The target is small ribosomal subunit protein uS15, a compact helical protein that binds ribosomal RNA. The binder is a 93-residue helical minibinder.

Target sequence: MVLDPTQKKSVIDAHAKHEGDTGSPEVQVALLTARIEDLTGHFKEHKKDFHSRTGLLKLVGRRRNILNYLKKTDVQRYRALIEKLGLRK

Starting design: DDEYGPENFESPEDFVETAADAAVDIVKAASSEDEALEQVTDFAGVPFKVEGELLRRFAGRFRAVLETATSDDEAFALFSDALRDLLPAKQNQ

Modelled complex:
């Protein structure tokens, strides 16, 4: 599932570190999380969608890589982000 | 067909942990424990390239995770343990 433009803008605005920020770790993780939530909700209605299962692993992998980077480089930003998004440690 | 799996990761541990995180996300989105079990089981078969009796046997382990875990962190750890045993190199351990 692809985020609609209004949802995408709302996520960016809620996590941007400055005006115009569309690429910080916080924004990237938040967008990936929203896409993951949309995709897992999709499974209820399309139980045998092979592409969605492969897509889920890809999105989760990307999110993990960014979170690991943030954890190594700025643990306080990492902790704030996972708390804000309800992600496990 | 098998365009994304263990070979796309830096290590087997990274692959397992990524799959376990995905399983936690599936559980959080599910409407019931039975739905979560079905979806996690169906999910795991694709990246681990497992089907049939082996996959059904691991569905029992996934059910035990769902019945036991009390937090997302605990579910992640338990799913990681189960999924690690699903790796081809680990199936006899």

The starting design lies across a strongly basic surface with a greasy strip running through it. Binder helix 1 supplies most of the acids: Asp14, Glu17 and Asp21 form salt bridges with target Arg64, Asp21 also pairs with target Arg88, and Asp25 pairs with target Arg63. Between them, Ala22 and Ile26 pack on target Leu56, with Val60 and Phe43 alongside. Helix 2 lays Phe43, Val46 and Pro47 over target Phe50, Arg53, Leu56 and Leu57, while Tyr4 and Phe9, in the N-terminal loop, cover target Leu57 from the other side. On helix 4, Phe76 packs on target Arg88. All of this, poses and outcomes alike, comes from computed models judged at the interface; nothing here is measured.

The first mutant carries Asp25Ala and Val46Ile. In the reference, Asp25 on helix 1 packs on target Ile36 and pairs with target Arg63, and Val46 on helix 2 packs on target Phe50 and Arg53. The pair is predicted to be tolerated, with no real change in rank, and the reference stays. Ala25 keeps only faint contact with target Ile36 and Thr40, whereas Ile46 holds the same two neighbors as valine. Losing the acid may cost something that the larger side chain repays, but the pair cannot show this.

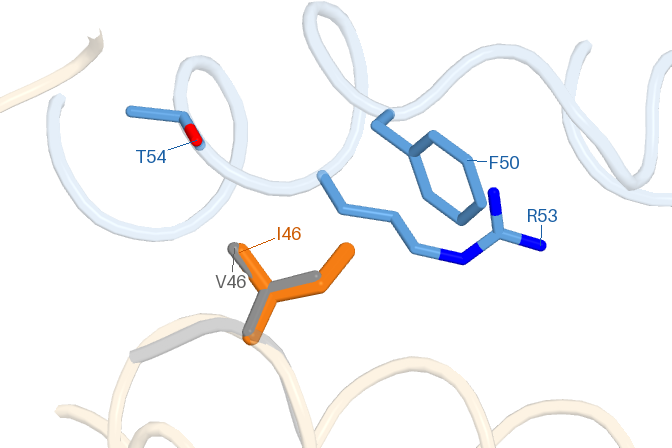
Val46Ile on the binder, with the old side chain gray, the new one orange, and target Phe50, Arg53 and Thr54 in blue. Throughout, dashed lines are the polar contacts of just the one model drawn; the discussion ignores those that don't recur across predictions.

Next come Glu17Gln, on helix 1, and Phe76Met, on helix 4. Glu17 forms a salt bridge with target Arg64, and Phe76 packs on target Arg88. The calculation disfavors this mutant, and the reference is kept. Gln17 only grazes target Arg64 and Lys89, while Met76 packs on target Arg88 and Lys89. Nearby, Asp21 trades its salt bridges to target Arg64 and Arg88 for one to Arg63. A likely factor is the lost negative charge at 17, since neutral glutamine cannot pair with arginine in the same way.

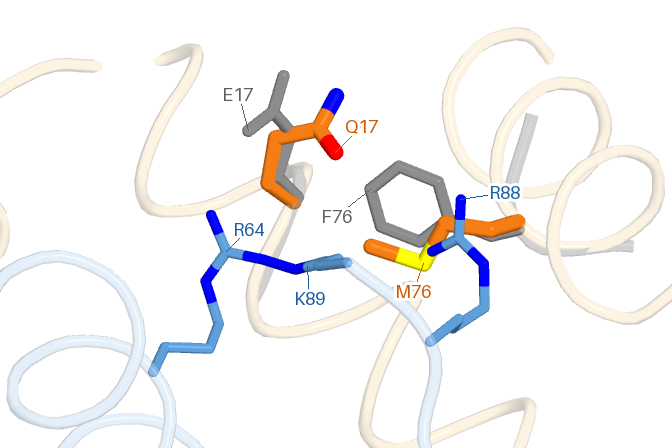
Glu17Gln and Phe76Met on the binder, with target Arg64, Arg88 and Lys89.

Asp21Arg and Glu35Asp follow. Asp21 sits mid-helix 1, packed on target Arg64 and salt-bridged to both Arg64 and Arg88; Glu35, at the start of helix 2, makes slight contact with target Lys44. Together the substitutions are predicted to be severely damaging, and they are dropped. The model no longer settles on a trustworthy binding pose, so there are no new contacts to read. Placing a positive charge among target arginines probably brings repulsion where there was attraction, although Glu35Asp travels with it.

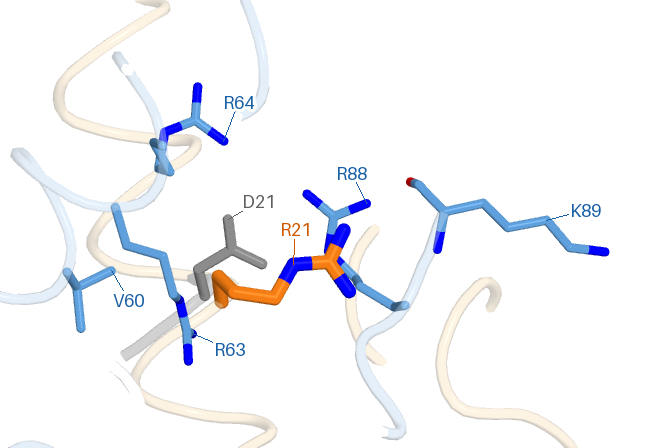
Asp21Arg on the binder, the variant laid onto the earlier design's pose, with target Val60, Arg63, Arg64, Arg88 and Lys89.

The next mutant combines Phe9Leu, in the N-terminal loop, with Asp25Glu on helix 1. Phe9 packs on target Leu57; Asp25 packs on target Ile36 and pairs with target Arg63. This one ranks level with the reference, which is retained. Glu25 reproduces both of the aspartate's contacts, as expected of a side chain with the same charge. Leu9 finds no lasting partner on the target, and Tyr4 lets go of target Thr54, yet the rank hardly moves.

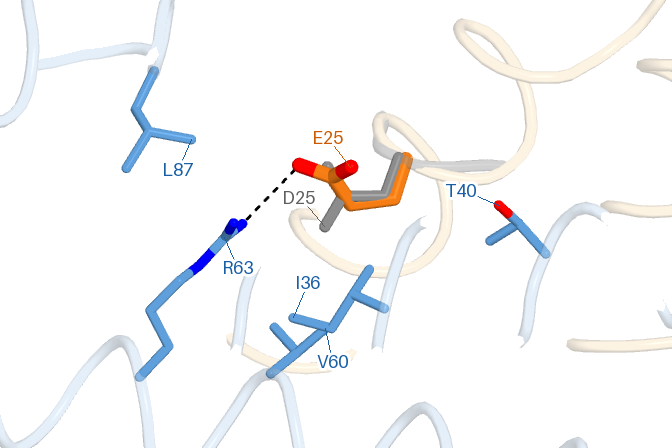
Asp25Glu on the binder, with target Ile36, Thr40, Val60, Arg63 and Leu87.

Asp21 is tested again, now as Asp21Asn, together with Lys28Leu. Asp21 still bridges target Arg64 and Arg88, and the Lys28 side chain, further along helix 1, hydrogen-bonds to the backbone of target Gly86. The mutant ranks far lower and is set aside. Once more the model gives no reliable pose. Asparagine is close to aspartate in size but carries no charge, and leucine cannot make the lysine's hydrogen bond; either loss could contribute, and the pair does not separate them.

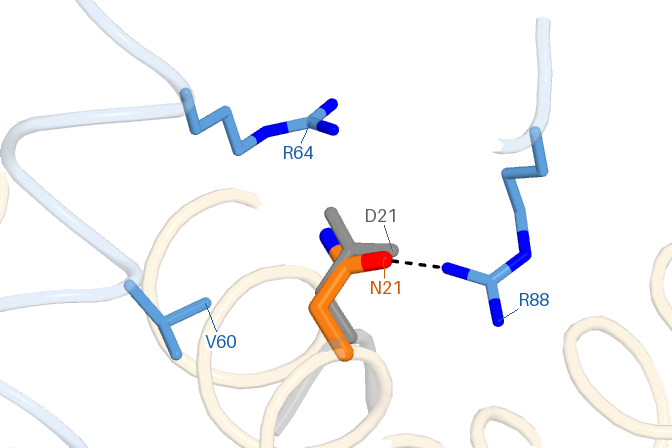
Asp21Asn on the binder, with target Val60, Arg64 and Arg88.

Phe9His and Lys28Phe are then made together. Phe9 packs on target Leu57, and Lys28 reaches the backbone of target Gly86. The combination is predicted to impair binding heavily, so the reference is unchanged. Neither His9 nor Phe28 keeps a stable contact with the target, and on helix 2 Phe43 loses target Leu56 while Val46 loses target Arg53. Histidine is more polar than phenylalanine and suits a leucine less well, while phenylalanine at 28 gives up a hydrogen bond; the blame cannot be divided.

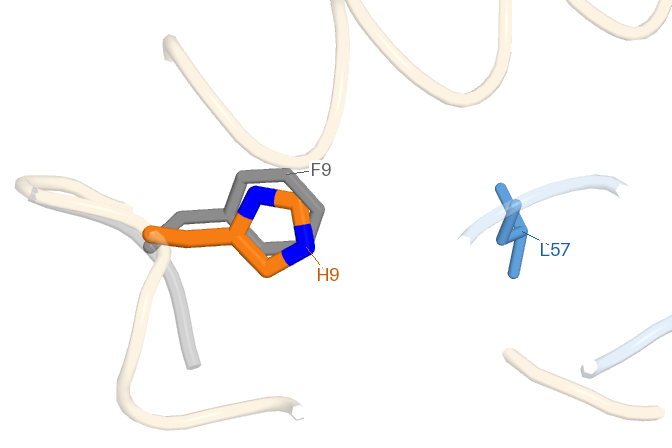
Phe9His on the binder, with target Leu57.

In the following mutant, Ala22Val falls on helix 1, where alanine packs on target Leu56 and Val60, and Glu35Lys falls on helix 2, where glutamate lightly touches target Lys44. The outcome is a plain loss of rank, and neither substitution is kept. Val22 holds both old neighbors and adds target Leu57, but binder Phe43 loses target Leu56. Lys35 sits close to target Lys47, where like charges should repel. That makes position 35 a reasonable suspect, though not a proven one.

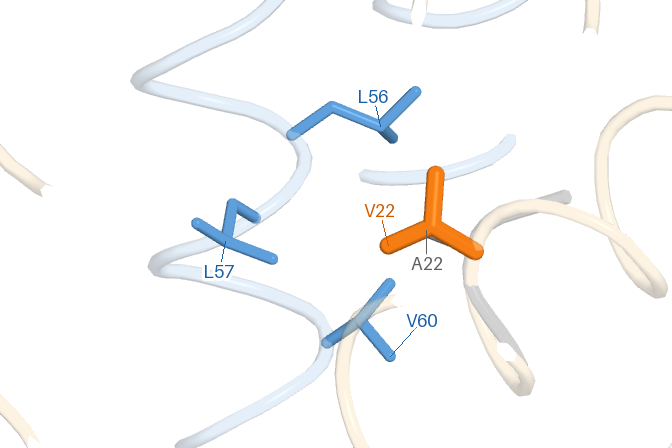
Ala22Val on the binder, with target Leu56, Leu57 and Val60.

Val46Ile returns, this time beside Pro88Glu. Val46 packs on target Phe50 and Arg53; Pro88, toward the end of helix 4, has no steady contact with the target. The calculation favors this mutant, and both substitutions are carried forward in a new reference. Ile46 packs on the same two target residues, Glu88 still touches nothing steadily, and Gln39 even loses its packing on target Phe43. The contacts therefore do not explain the gain, and neither substitution can claim it alone.

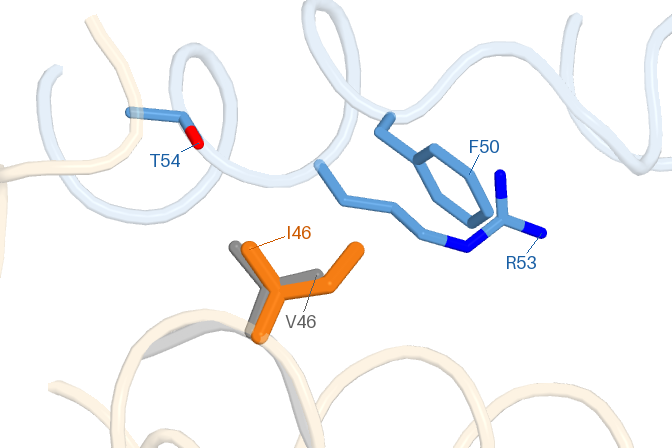
Val46Ile on the binder, with target Phe50, Arg53 and Thr54.

Against this reference, Phe9Trp and Glu17Phe are tried. Phe9 packs on target Leu57, and Glu17 pairs with target Arg64. The mutant ranks lower, and the reference stands. Trp9 still packs on target Leu57, but Tyr4, Phe43 and Pro47 all lose that same leucine, and Phe17 merely brushes target Arg64. A new salt bridge from Asp73 to target Arg88 does not make up the difference. The bulkier ring at 9 may crowd its neighbors, and the missing acid at 17 may also count.

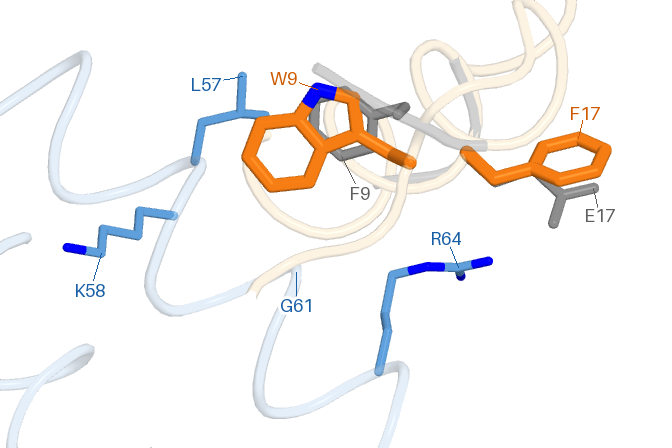
Phe9Trp and Glu17Phe on the binder, with target Leu57, Lys58, Gly61 and Arg64.

Ile26Gln and Glu38Ala come next. Ile26, on helix 1, packs on target Phe43 and Leu56; Glu38, on helix 2, has slight contact with target Lys47. The pair is predicted to be highly damaging and is discarded. Gln26 gains a hydrogen bond to target Thr40 but gives up the greasy packing, and Ala38 touches nothing steadily. Losses spread to Phe9, Asp14 and Ala22, which drop target Leu57, Arg64 and Leu56 respectively. A polar side chain facing phenylalanine and leucine is the likelier cause.

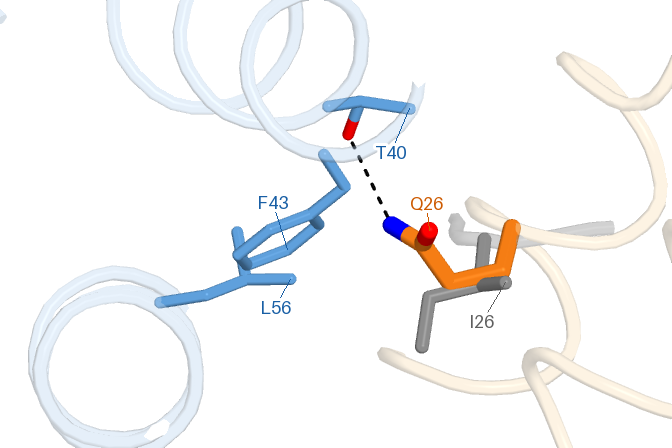
Ile26Gln on the binder, with target Thr40, Phe43 and Leu56.

Tyr4Phe and Ala19Ser make a gentler pair. Tyr4 packs on target Thr54, Leu57 and Lys58, and Ala19, on helix 1, lies at the edge of target Leu57. The result is neutral, and the reference is left alone. Phe4 keeps all three neighbors and Ser19 stays at the margin, while Asp73 gains a salt bridge to target Arg88. The tyrosine's hydroxyl seems to matter little here; its aromatic ring does the packing.

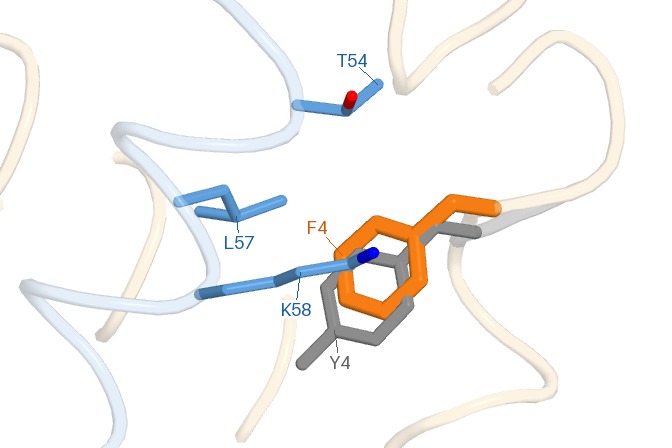
Tyr4Phe on the binder, with target Thr54, Leu57 and Lys58.

Phe9Leu reappears with Glu17Asp. Phe9 packs on target Leu57 and Glu17 pairs with target Arg64. This mutant is disfavored, and the reference holds. Leu9 again lacks a steady partner, Tyr4 loses target Thr54, Leu57 and Lys58, and Asp17 only skims target Arg64, despite a new Asp73 salt bridge to target Arg88. Aspartate has the right charge but is shorter than glutamate, which may leave it out of reach.

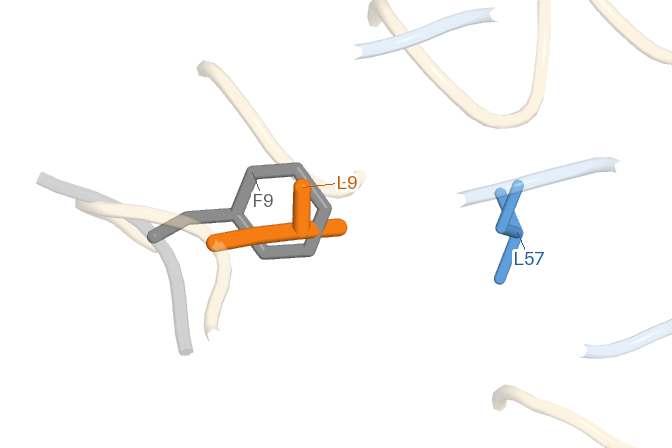
Phe9Leu on the binder, with target Leu57.

Two helix 2 substitutions follow, Val40Ile and Pro47Val. Val40 has no steady contact with the target, and Pro47 packs on target Leu57. The mutant is predicted to be advantageous, and both changes pass into the reference. Ile40 remains without a target partner, while Val47 packs on target Thr54 as well as Leu57. Elsewhere on helix 2, Glu35 gains a salt bridge to target Lys44, Gln39 packs on target Phe43, and the Asp42 side chain hydrogen-bonds to the backbone of target Lys48. The wider nonpolar contact at 47 is a plausible contributor, but the substitutions came together.

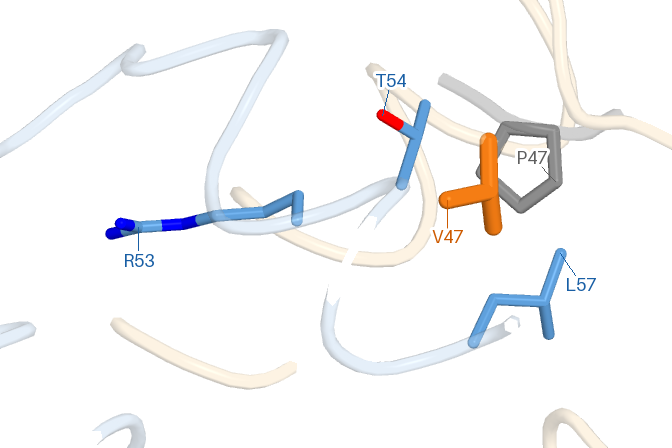
Pro47Val on the binder, with target Arg53, Thr54 and Leu57.

With that reference in place, Tyr4Phe is paired with Gln39Phe. Tyr4 now packs on target Leu57 and Lys58, and Gln39 packs on target Phe43. The rank is essentially unchanged, so neither is adopted. Phe4 keeps both neighbors, and Phe39 keeps target Phe43 while adding Lys44. An aromatic ring is evidently accommodated at 39, without a predicted benefit.

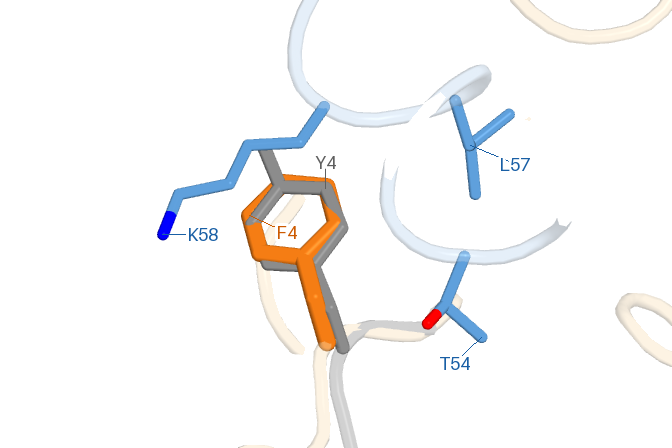
Tyr4Phe on the binder, with target Thr54, Leu57 and Lys58.

Asp1Gln and Tyr4Phe are combined next. Asp1, at the very start of the chain, hovers near target Lys58, and Tyr4 packs on target Leu57 and Lys58. Again the calculation sees no meaningful difference, and the reference remains. Gln1 loses even the faint contact, but Phe4 packs as tyrosine did. So weak a contact probably contributed little in the first place.

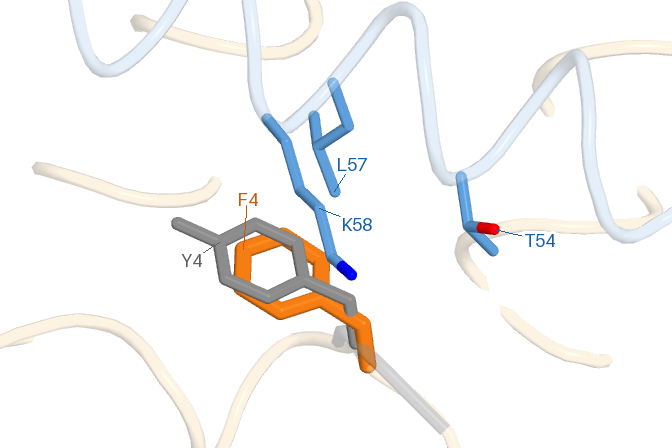
Tyr4Phe on the binder, with target Thr54, Leu57 and Lys58.

Asp2Gly and Asp72Glu also address the edges. Asp2 lightly touches target Thr54, and Asp72, on helix 4, does the same with target Gly86 and Arg88. The pair is tolerated, ranking about even, and is not carried on. Gly2 lightly touches target His51 and Thr54, and Glu72 keeps the aspartate's marginal neighbors and its charge. Asp73 exchanges its hydrogen bond to the backbone of target Lys89 for a salt bridge to target Arg88, which may roughly balance.

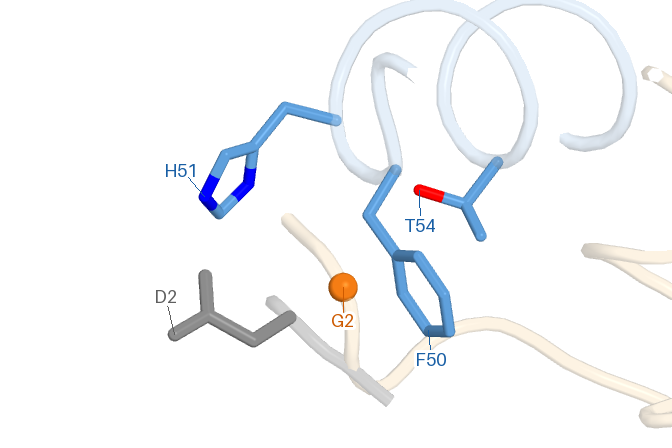
Asp2Gly on the binder, with target Phe50, His51 and Thr54.

Ile26Leu and Ala29Met both fall on helix 1. Ile26 packs on target Phe43 and Leu56, and Ala29 packs on target Thr40. The mutant is predicted to impair binding, and the reference is retained. Locally the contacts grow: Leu26 adds target Thr40, and Met29 adds target Glu37. But on helix 2, Asp42 loses both target Lys48 and Arg53, and Ile46 loses target Lys48. The larger methionine may push the helices out of register with the target, though leucine's share is unknown.

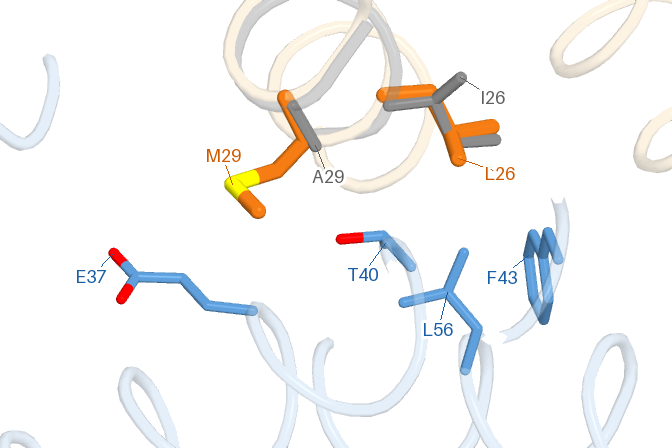
Ile26Leu and Ala29Met on the binder, with target Glu37, Thr40, Phe43 and Leu56.

Glu17Tyr and Ala29Ser are also tested on helix 1. Glu17 pairs with target Arg64, and Ala29 packs on target Thr40. The mutant ranks on a par with the reference, which is not replaced. Tyr17 barely meets target Arg64, and Glu35 loses its salt bridge to target Lys44. Ser29, however, still packs on target Thr40 and adds hydrogen bonds to that residue and to the backbone of target Gly41. These small polar contacts may offset the lost charge pairing.

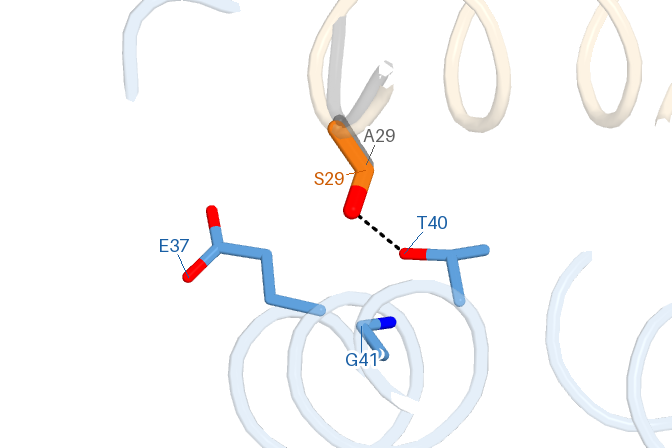
Ala29Ser on the binder, with target Glu37, Thr40 and Gly41.

The best design overall is thus the reference carrying Val46Ile, Pro88Glu, Val40Ile and Pro47Val. It ranks far higher than the starting design, and its predicted interface is confident.

Final design: DDEYGPENFESPEDFVETAADAAVDIVKAASSEDEALEQITDFAGIVFKVEGELLRRFAGRFRAVLETATSDDEAFALFSDALRDLLEAKQNQ

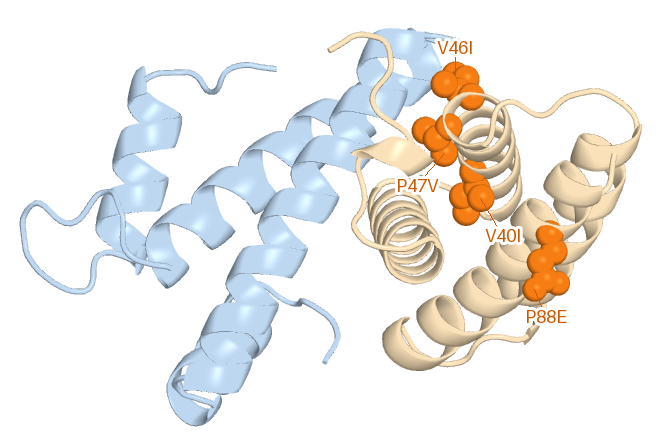
The whole final complex, with the target pale blue, the binder pale orange, and the side chains that differ from the start shown as orange spheres.

Taken together, the predictions favor a binder that answers this target's basic surface with acids and its greasy strip with well-fitted nonpolar side chains. Asp21 is the clearest acidic position, facing target Arg64 and Arg88: both mutants that remove its charge fall far, though each carries a second substitution. At 17, glutamate is the safest choice; glutamine, phenylalanine and aspartate all appear in lower-ranked pairs, while tyrosine is tolerated beside Ala29Ser. At 25, glutamate stands in well for aspartate against target Arg63. Near target Lys44 and Lys47, an acid at 35 looks preferable to a lysine.

For the nonpolar strip, position 26 should stay greasy to meet target Phe43 and Leu56, and isoleucine is the best supported. Isoleucine at 46 and valine at 47 suit target Phe50, Arg53, Thr54 and Leu57, although each arrived with a partner substitution. Position 4 needs an aromatic ring, tyrosine or phenylalanine, over target Leu57 and Lys58. At 9, phenylalanine is the steadiest choice; leucine loses the contact with target Leu57, with mixed outcomes. Position 29 favors a small side chain, alanine or serine, beside target Thr40. Lysine at 28 is worth keeping for its hydrogen bond to target Gly86, since both mutants without it rank far lower, again in pairs.

What to avoid, on these predictions, is positive charge facing the target's arginines and lysines, polar side chains set against its phenylalanine and leucine, and extra bulk where the helices already fit closely. More local contacts do not guarantee a better rank: the mutants with valine at 22 and methionine at 29 both gain neighbors there and still rank lower.